Mutating a minibinder against an iron-molybdenum cofactor biosynthesis domain

The target is a dinitrogenase iron-molybdenum cofactor biosynthesis domain-containing protein from a Desulfobulbaceae bacterium.

Target sequence, possibly one domain of the protein: MKKNAPYRSPPTGGKTMTTTAIALFGTRVSPRFDCAQDFMVITTADNAVTEQHTETIREPMPVLKVRRLAALKVNTLICGGIDESSREYLRSHGITVIANKKGQATDAVTSYLSSPAPA

Starting binder, 65 residues: QYNLEDYIDEIAKAYKDPNNKVEEKIIFLRWLARQKDKKSKKVLKKLIKLVKGRKEFDEVIKELQ

The site consists mostly of loops. Target Phe25, Pro31 and Cys35 offer nonpolar surface, target Arg28, Arg32, Asp38 and Arg58 carry charge, and the target stretch from Asn100 to Gly103 exposes backbone for hydrogen bonding. The binder meets the site with its first two helices and adjoining loops.

Structures, and the effect of each change on binding, are computed rather than measured. Each step mutates the best binder so far, called the reference, which is initially the starting design. Residues belong to the binder unless marked as the target's.

1. If Asp6 to Gly, Glu24 to Lys, Lys25 to Arg and Phe28 to Tyr are introduced, predicted binding is greatly impaired. In the reference, Phe28 rests against target Pro31, Arg32 and Cys35, where an added hydroxyl may be hard to bury. The variant cannot be placed reliably, so the cause remains uncertain.

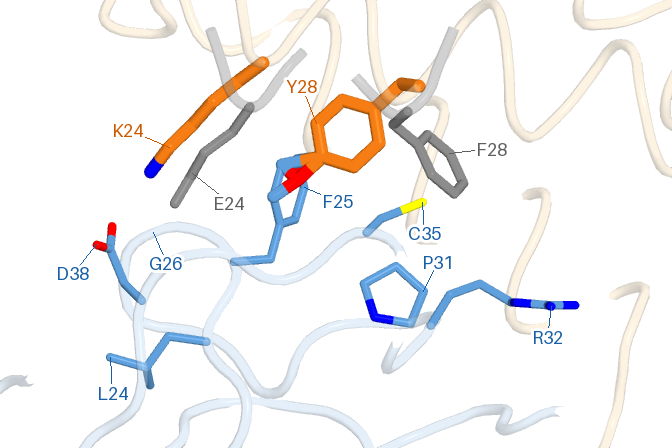
Glu24 to Lys and Phe28 to Tyr near target Phe25, Pro31 and Asp38, with old side chains gray, new ones orange and target residues blue. Each close-up shows one of several predicted models, with close polar atoms joined by dashes; the description keeps to bonds found in a majority of the models.

2. Introducing Ile11 to Phe, Tyr15 to Ile, Asn20 to Thr and Trp31 to Asp sharply lowers predicted affinity. No dependable complex emerges. Trp31 normally covers target Arg32 and Cys35, and a small, charged aspartate is probably a poor substitute for its broad ring.

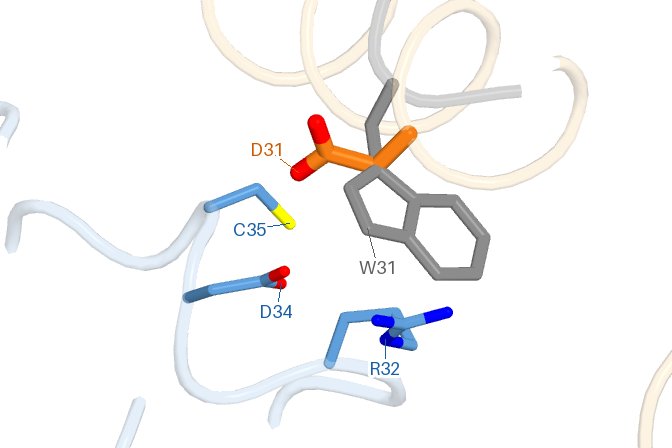
Trp31 to Asp beside target Arg32, Asp34 and Cys35.

3. Computed for Tyr2 to Phe, Tyr7 to His, Glu10 to Asp and Ile27 to Ala: weaker binding. Asp10 preserves the salt bridge to target Arg28, but hydrogen bonds to the backbone of target Pro31 and Lys101 disappear, and Ala27 falls short of target Gln37. Any of these losses could contribute.

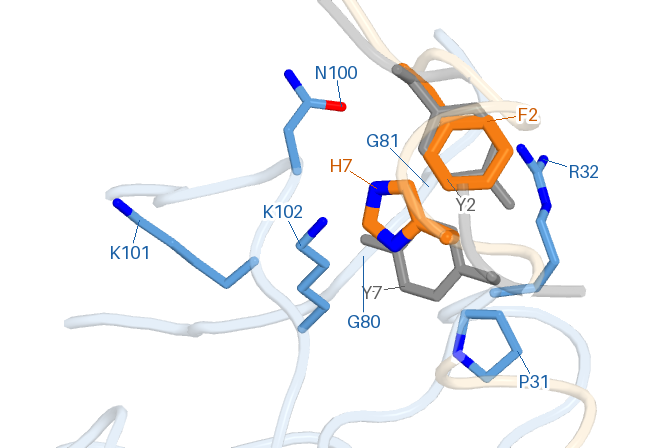
Tyr2 to Phe and Tyr7 to His near target Pro31, Asn100 and Lys101.

4. In the variant with Tyr2 to Lys, Ile11 to Met, Ala14 to Glu and Glu23 to Gln, modelled binding is far weaker than in the reference. Its position on the target is unresolved. Neutral glutamine cannot reproduce the salt bridge from Glu23 to target Arg58, which may be part of the cost.

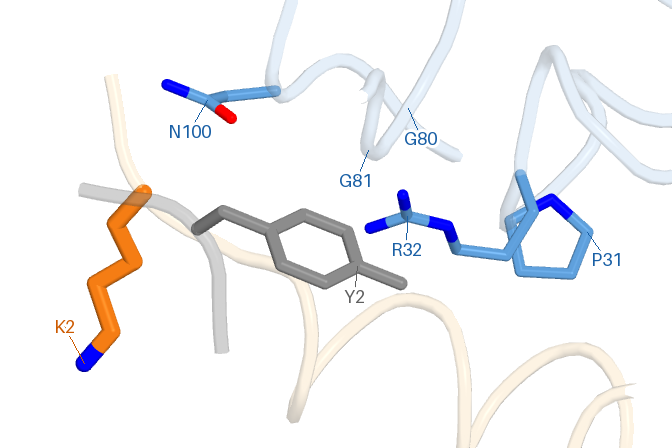
Tyr2 to Lys, overlaid on the reference pose, near target Pro31, Gly80 and Gly81.

5. This step combines Glu10 to Met, Glu24 to Asp and Phe28 to Leu. Predicted outcome: a large loss of affinity. There is no trustworthy arrangement to inspect, but methionine lacks the charge that pairs Glu10, in the first helix, with target Arg28, a plausible source of the loss.

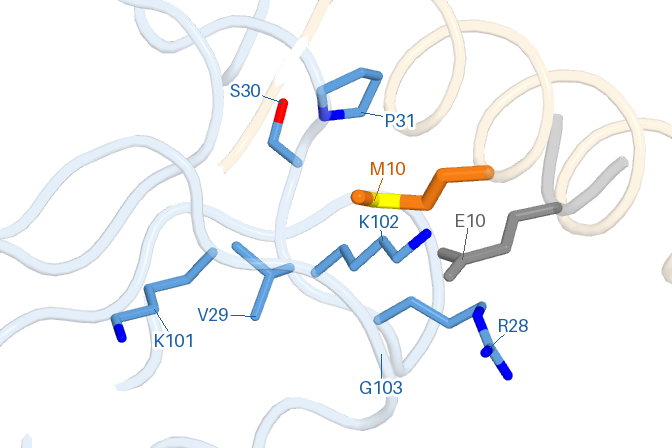
Glu10 to Met, overlaid on the reference pose, near target Arg28 and Lys102.

6. If Ala14 to Glu, Glu23 to Asp and Lys25 to Arg are introduced, binding is expected to suffer badly. Glu14 gains a salt bridge to target Arg28, Asp23 still pairs with target Arg58, and Arg25 lies against target Phe25. Phe28 loses touch with target Cys35, but the contacts hardly explain so large a decline.

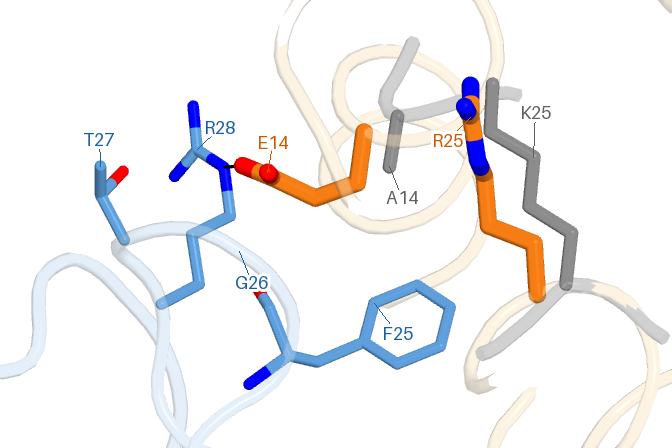
Ala14 to Glu and Lys25 to Arg beside target Phe25 and Arg28.

7. Introducing Gln1 to His, Lys21 to Arg and Glu23 to Asn lowers computed affinity. Position 1 stays marginal, and Arg21 keeps the salt bridge to target Asp38. Asn23, in the second helix, still hydrogen-bonds to target Gln37 but gives up the charge pairing with target Arg58, the likeliest penalty.

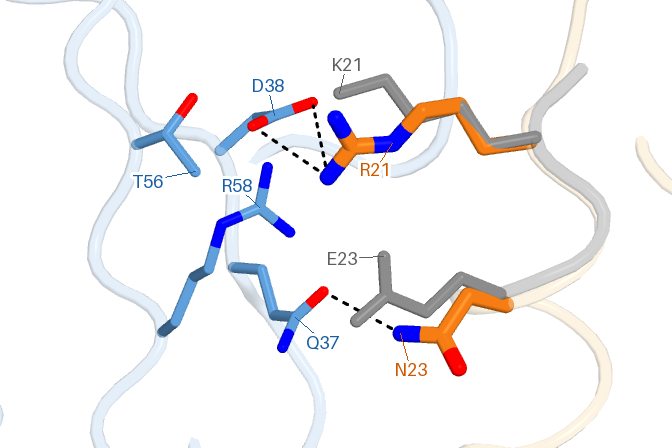
Lys21 to Arg and Glu23 to Asn near target Gln37, Asp38 and Arg58.

8. Computed for Glu10 to Asn, Glu23 to Ala and Glu24 to Asp: much weaker binding. Asn10 holds target Arg28 only by hydrogen bonding, Ala23 makes no lasting contact, and Asp24 loses the hydrogen bond to the backbone of target Gly26. Removing the salt bridges at positions 10 and 23 probably contributes.

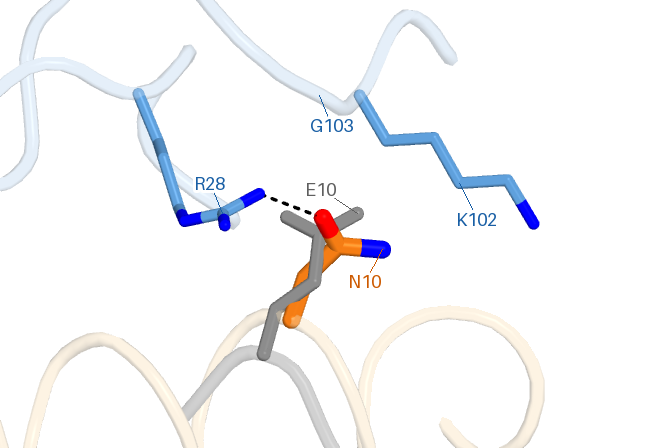
Glu10 to Asn beside target Arg28, Lys102 and Gly103.

9. With Glu10 to Met, Ile11 to Val and Lys25 to Arg, modelled binding is much weaker than in the reference. The binder finds no convincing position. Losing the acid facing target Arg28 is again a suspect, and the shorter valine may cover target Pro31 less well.

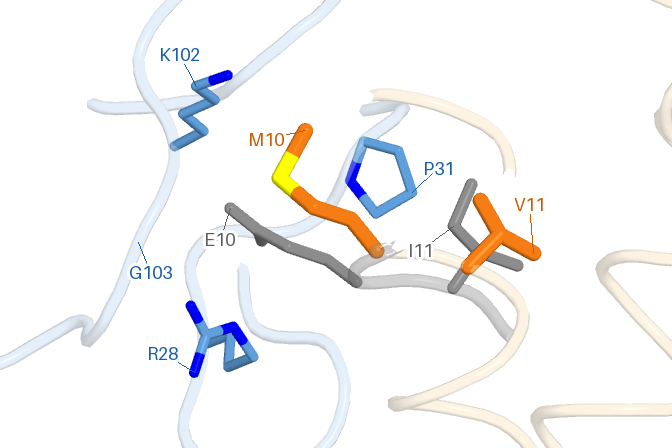
Glu10 to Met and Ile11 to Val, overlaid on the reference pose, near target Arg28 and Pro31.

10. The mutations are Tyr15 to His, Asn20 to Gln, Glu24 to Arg and Phe28 to Glu. Predicted outcome: a steep loss of affinity. The new contacts cannot be assigned, but burying a carboxylate where Phe28 meets target Pro31 and Cys35 would probably be costly.

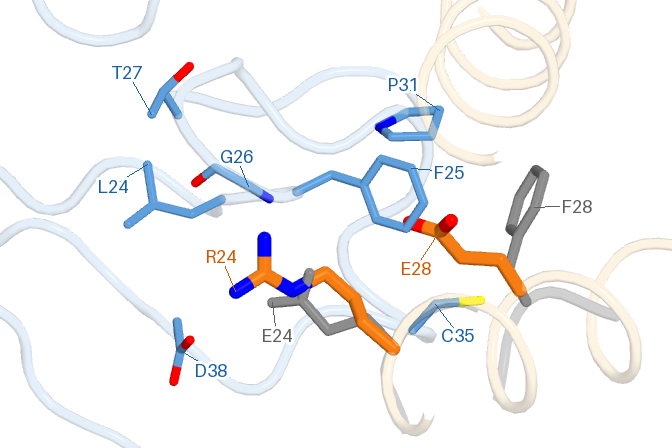
Glu24 to Arg and Phe28 to Glu, overlaid on the reference pose, near target Phe25, Pro31 and Cys35.

11. If Tyr15 to Ala, Asn20 to Leu, Glu23 to Trp and Glu24 to Trp are introduced, predicted binding is severely impaired. No reliable placement results. Alanine removes a ring that lies against target Phe25, while the tryptophans eliminate the acid facing target Arg58 and may crowd the interface.

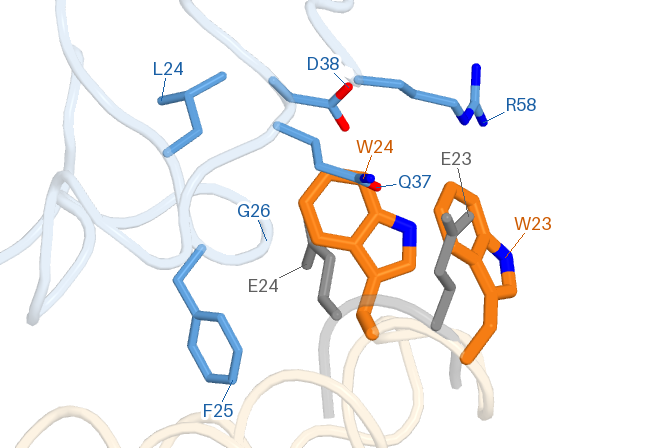
Glu23 to Trp and Glu24 to Trp, overlaid on the reference pose, near target Phe25, Gln37 and Arg58.

12. Introducing Glu10 to Asp, Ala14 to Gly and Glu24 to Pro raises predicted affinity. Asp10 retains the salt bridge to target Arg28 and the hydrogen bond to the backbone of target Gly103, while Gly14 only grazes the surface. Pro24 stays against target Phe25, giving up the hydrogen bond to target Gly26 but removing a negative charge near target Asp38. Reduced repulsion may help, as may proline's rigidity near the start of a helix, although no mutation is isolated. This variant becomes the reference.

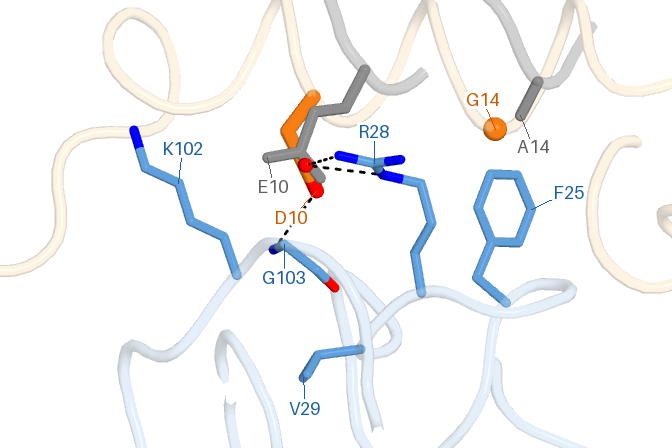
Glu10 to Asp and Ala14 to Gly near target Phe25, Arg28 and Gly103.

13. Computed for Tyr2 to Leu, Asp10 to Asn, Tyr15 to Ala and Ile27 to Phe: far weaker binding. The complex is too uncertain to read. Possible causes include the missing charge opposite target Arg28, lost cover on target Phe25, and excess bulk against target Cys35 and Gln37.

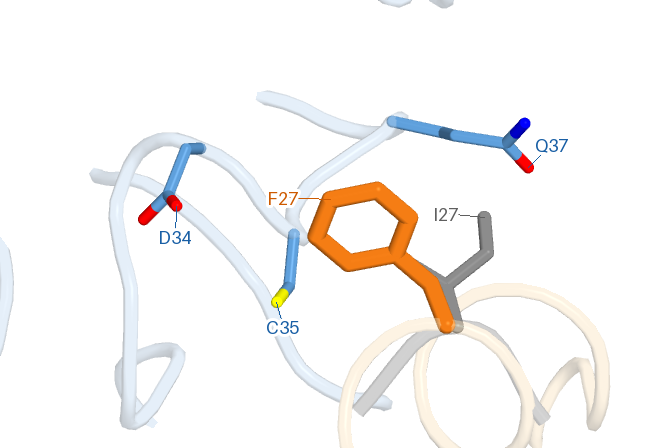
Ile27 to Phe, overlaid on the reference pose, near target Asp34, Cys35 and Gln37.

14. In the variant with Tyr15 to Phe, Asn20 to Thr, Lys25 to Met and Phe28 to Ile, modelled binding is weaker than in the reference. Each new side chain touches target Phe25, but Thr20 loses the hydrogen bond to target Gly26 and Ile28 misses target Arg32. Elsewhere, Tyr2 packs less extensively and Trp31 no longer hydrogen-bonds to target Asp34, suggesting a poorer overall fit.

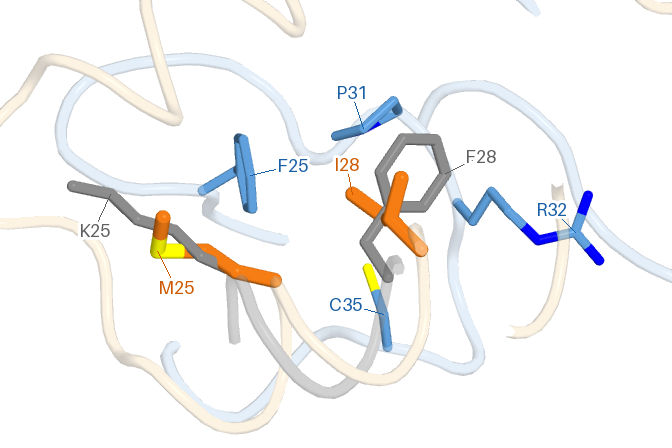
Phe28 to Ile and Lys25 to Met near target Phe25, Pro31 and Arg32.

15. This step combines Tyr15 to Ile, Asp17 to Lys, Glu23 to Asp and Ile27 to Leu. Predicted outcome: a large loss of affinity. Without a credible complex, contacts cannot explain it. The mutations at positions 23 and 27 conserve chemistry but alter reach or branching, which may matter near target Gln37 and Arg58.

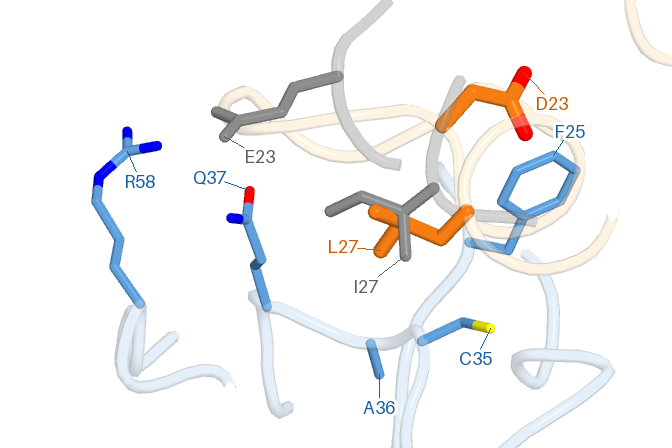
Ile27 to Leu and Glu23 to Asp, overlaid on the reference pose, near target Cys35, Gln37 and Arg58.

16. If Tyr2 to Phe, Asn20 to Thr and Glu59 to Ser are introduced, predicted binding is about unchanged. Phe2 loses the hydrogen bond to target Pro31 but gains packing against target Arg32 and a backbone hydrogen bond to target Asn100. Thr20 keeps its loop's packing without hydrogen-bonding to target Gly26, and position 59 lies outside the interface. The exchanges seem to balance, and the reference stands.

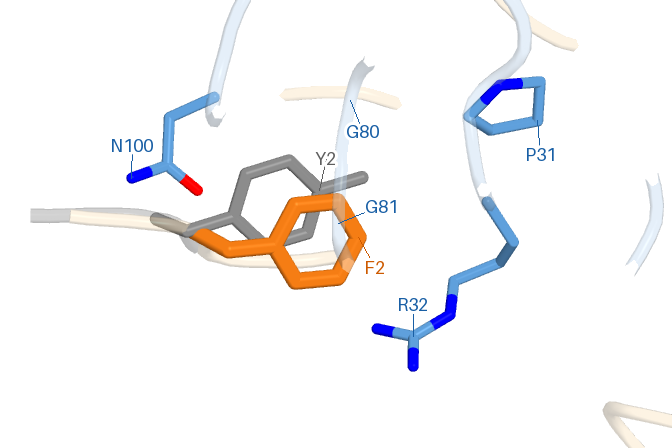
Tyr2 to Phe beside target Pro31, Arg32 and Asn100.

17. Introducing Gln1 to Pro, Tyr2 to Phe, Tyr7 to His and Asn20 to Thr raises computed affinity. Phe2 and Thr20 behave as in step 16, which points to Pro1, His7 or the combination. Pro1 only brushes target Asn100, and His7 keeps tyrosine's packing against target Asn100 and Lys102 without its hydrogen bond, so the contacts leave the gain unexplained. This variant becomes the reference.

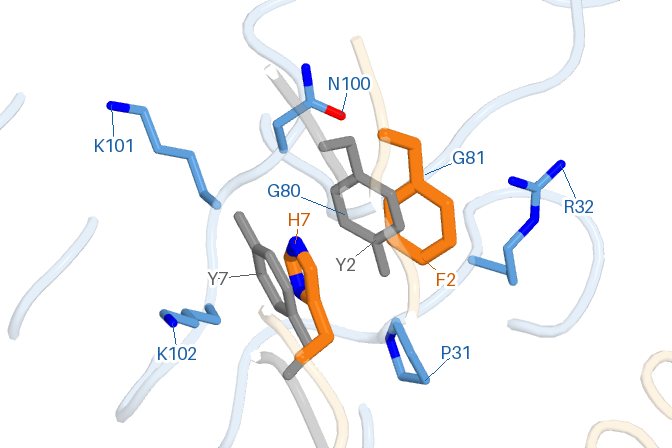
Tyr2 to Phe and Tyr7 to His near target Arg32, Asn100 and Lys102.

The best design is that of step 17, which also carries the mutations of step 12. Its interface is modelled with confidence, and it is predicted to bind far better than the starting design.

Final sequence: PFNLEDHIDDIAKGYKDPNTKVEPKIIFLRWLARQKDKKSKKVLKKLIKLVKGRKEFDEVIKELQ

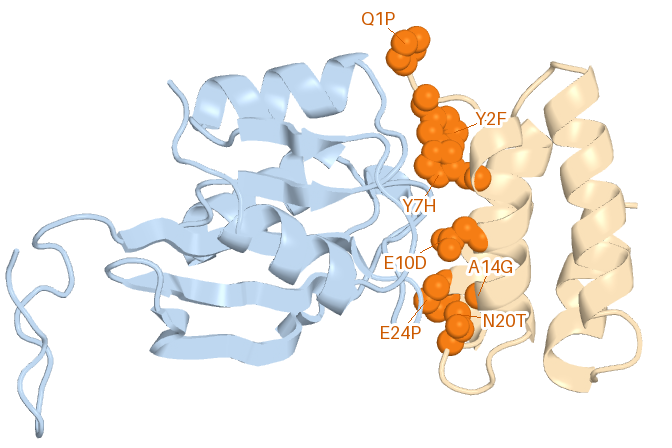
The final complex, with the target pale blue, the binder pale orange and side chains that differ from the start as orange spheres.

Because mutations always come in groups, preferences at single positions are inferences. The predictions favor an acid at position 10, facing target Arg28, and glutamate at 23, reaching target Gln37 and Arg58, with Lys21 opposite target Asp38. Between these charges they favor retaining the nonpolar center: Ile11 and Phe28 on target Pro31, Tyr15 on target Phe25, and Ile27 and Trp31 on target Cys35. Ile27 deserves attention because every other mutation of step 3 appears in the best design, albeit in a different background.

The edges allow more freedom. The favored combination has Pro24 against target Phe25, Phe2 over target Gly80 and Gly81, and His7 along target Asn100 and Lys102. The predictions argue against neutralizing position 10 or 23, shortening Glu23, placing a bulky or basic residue at 24, giving up the aromatic ring at 2, and reshaping or charging the nonpolar center.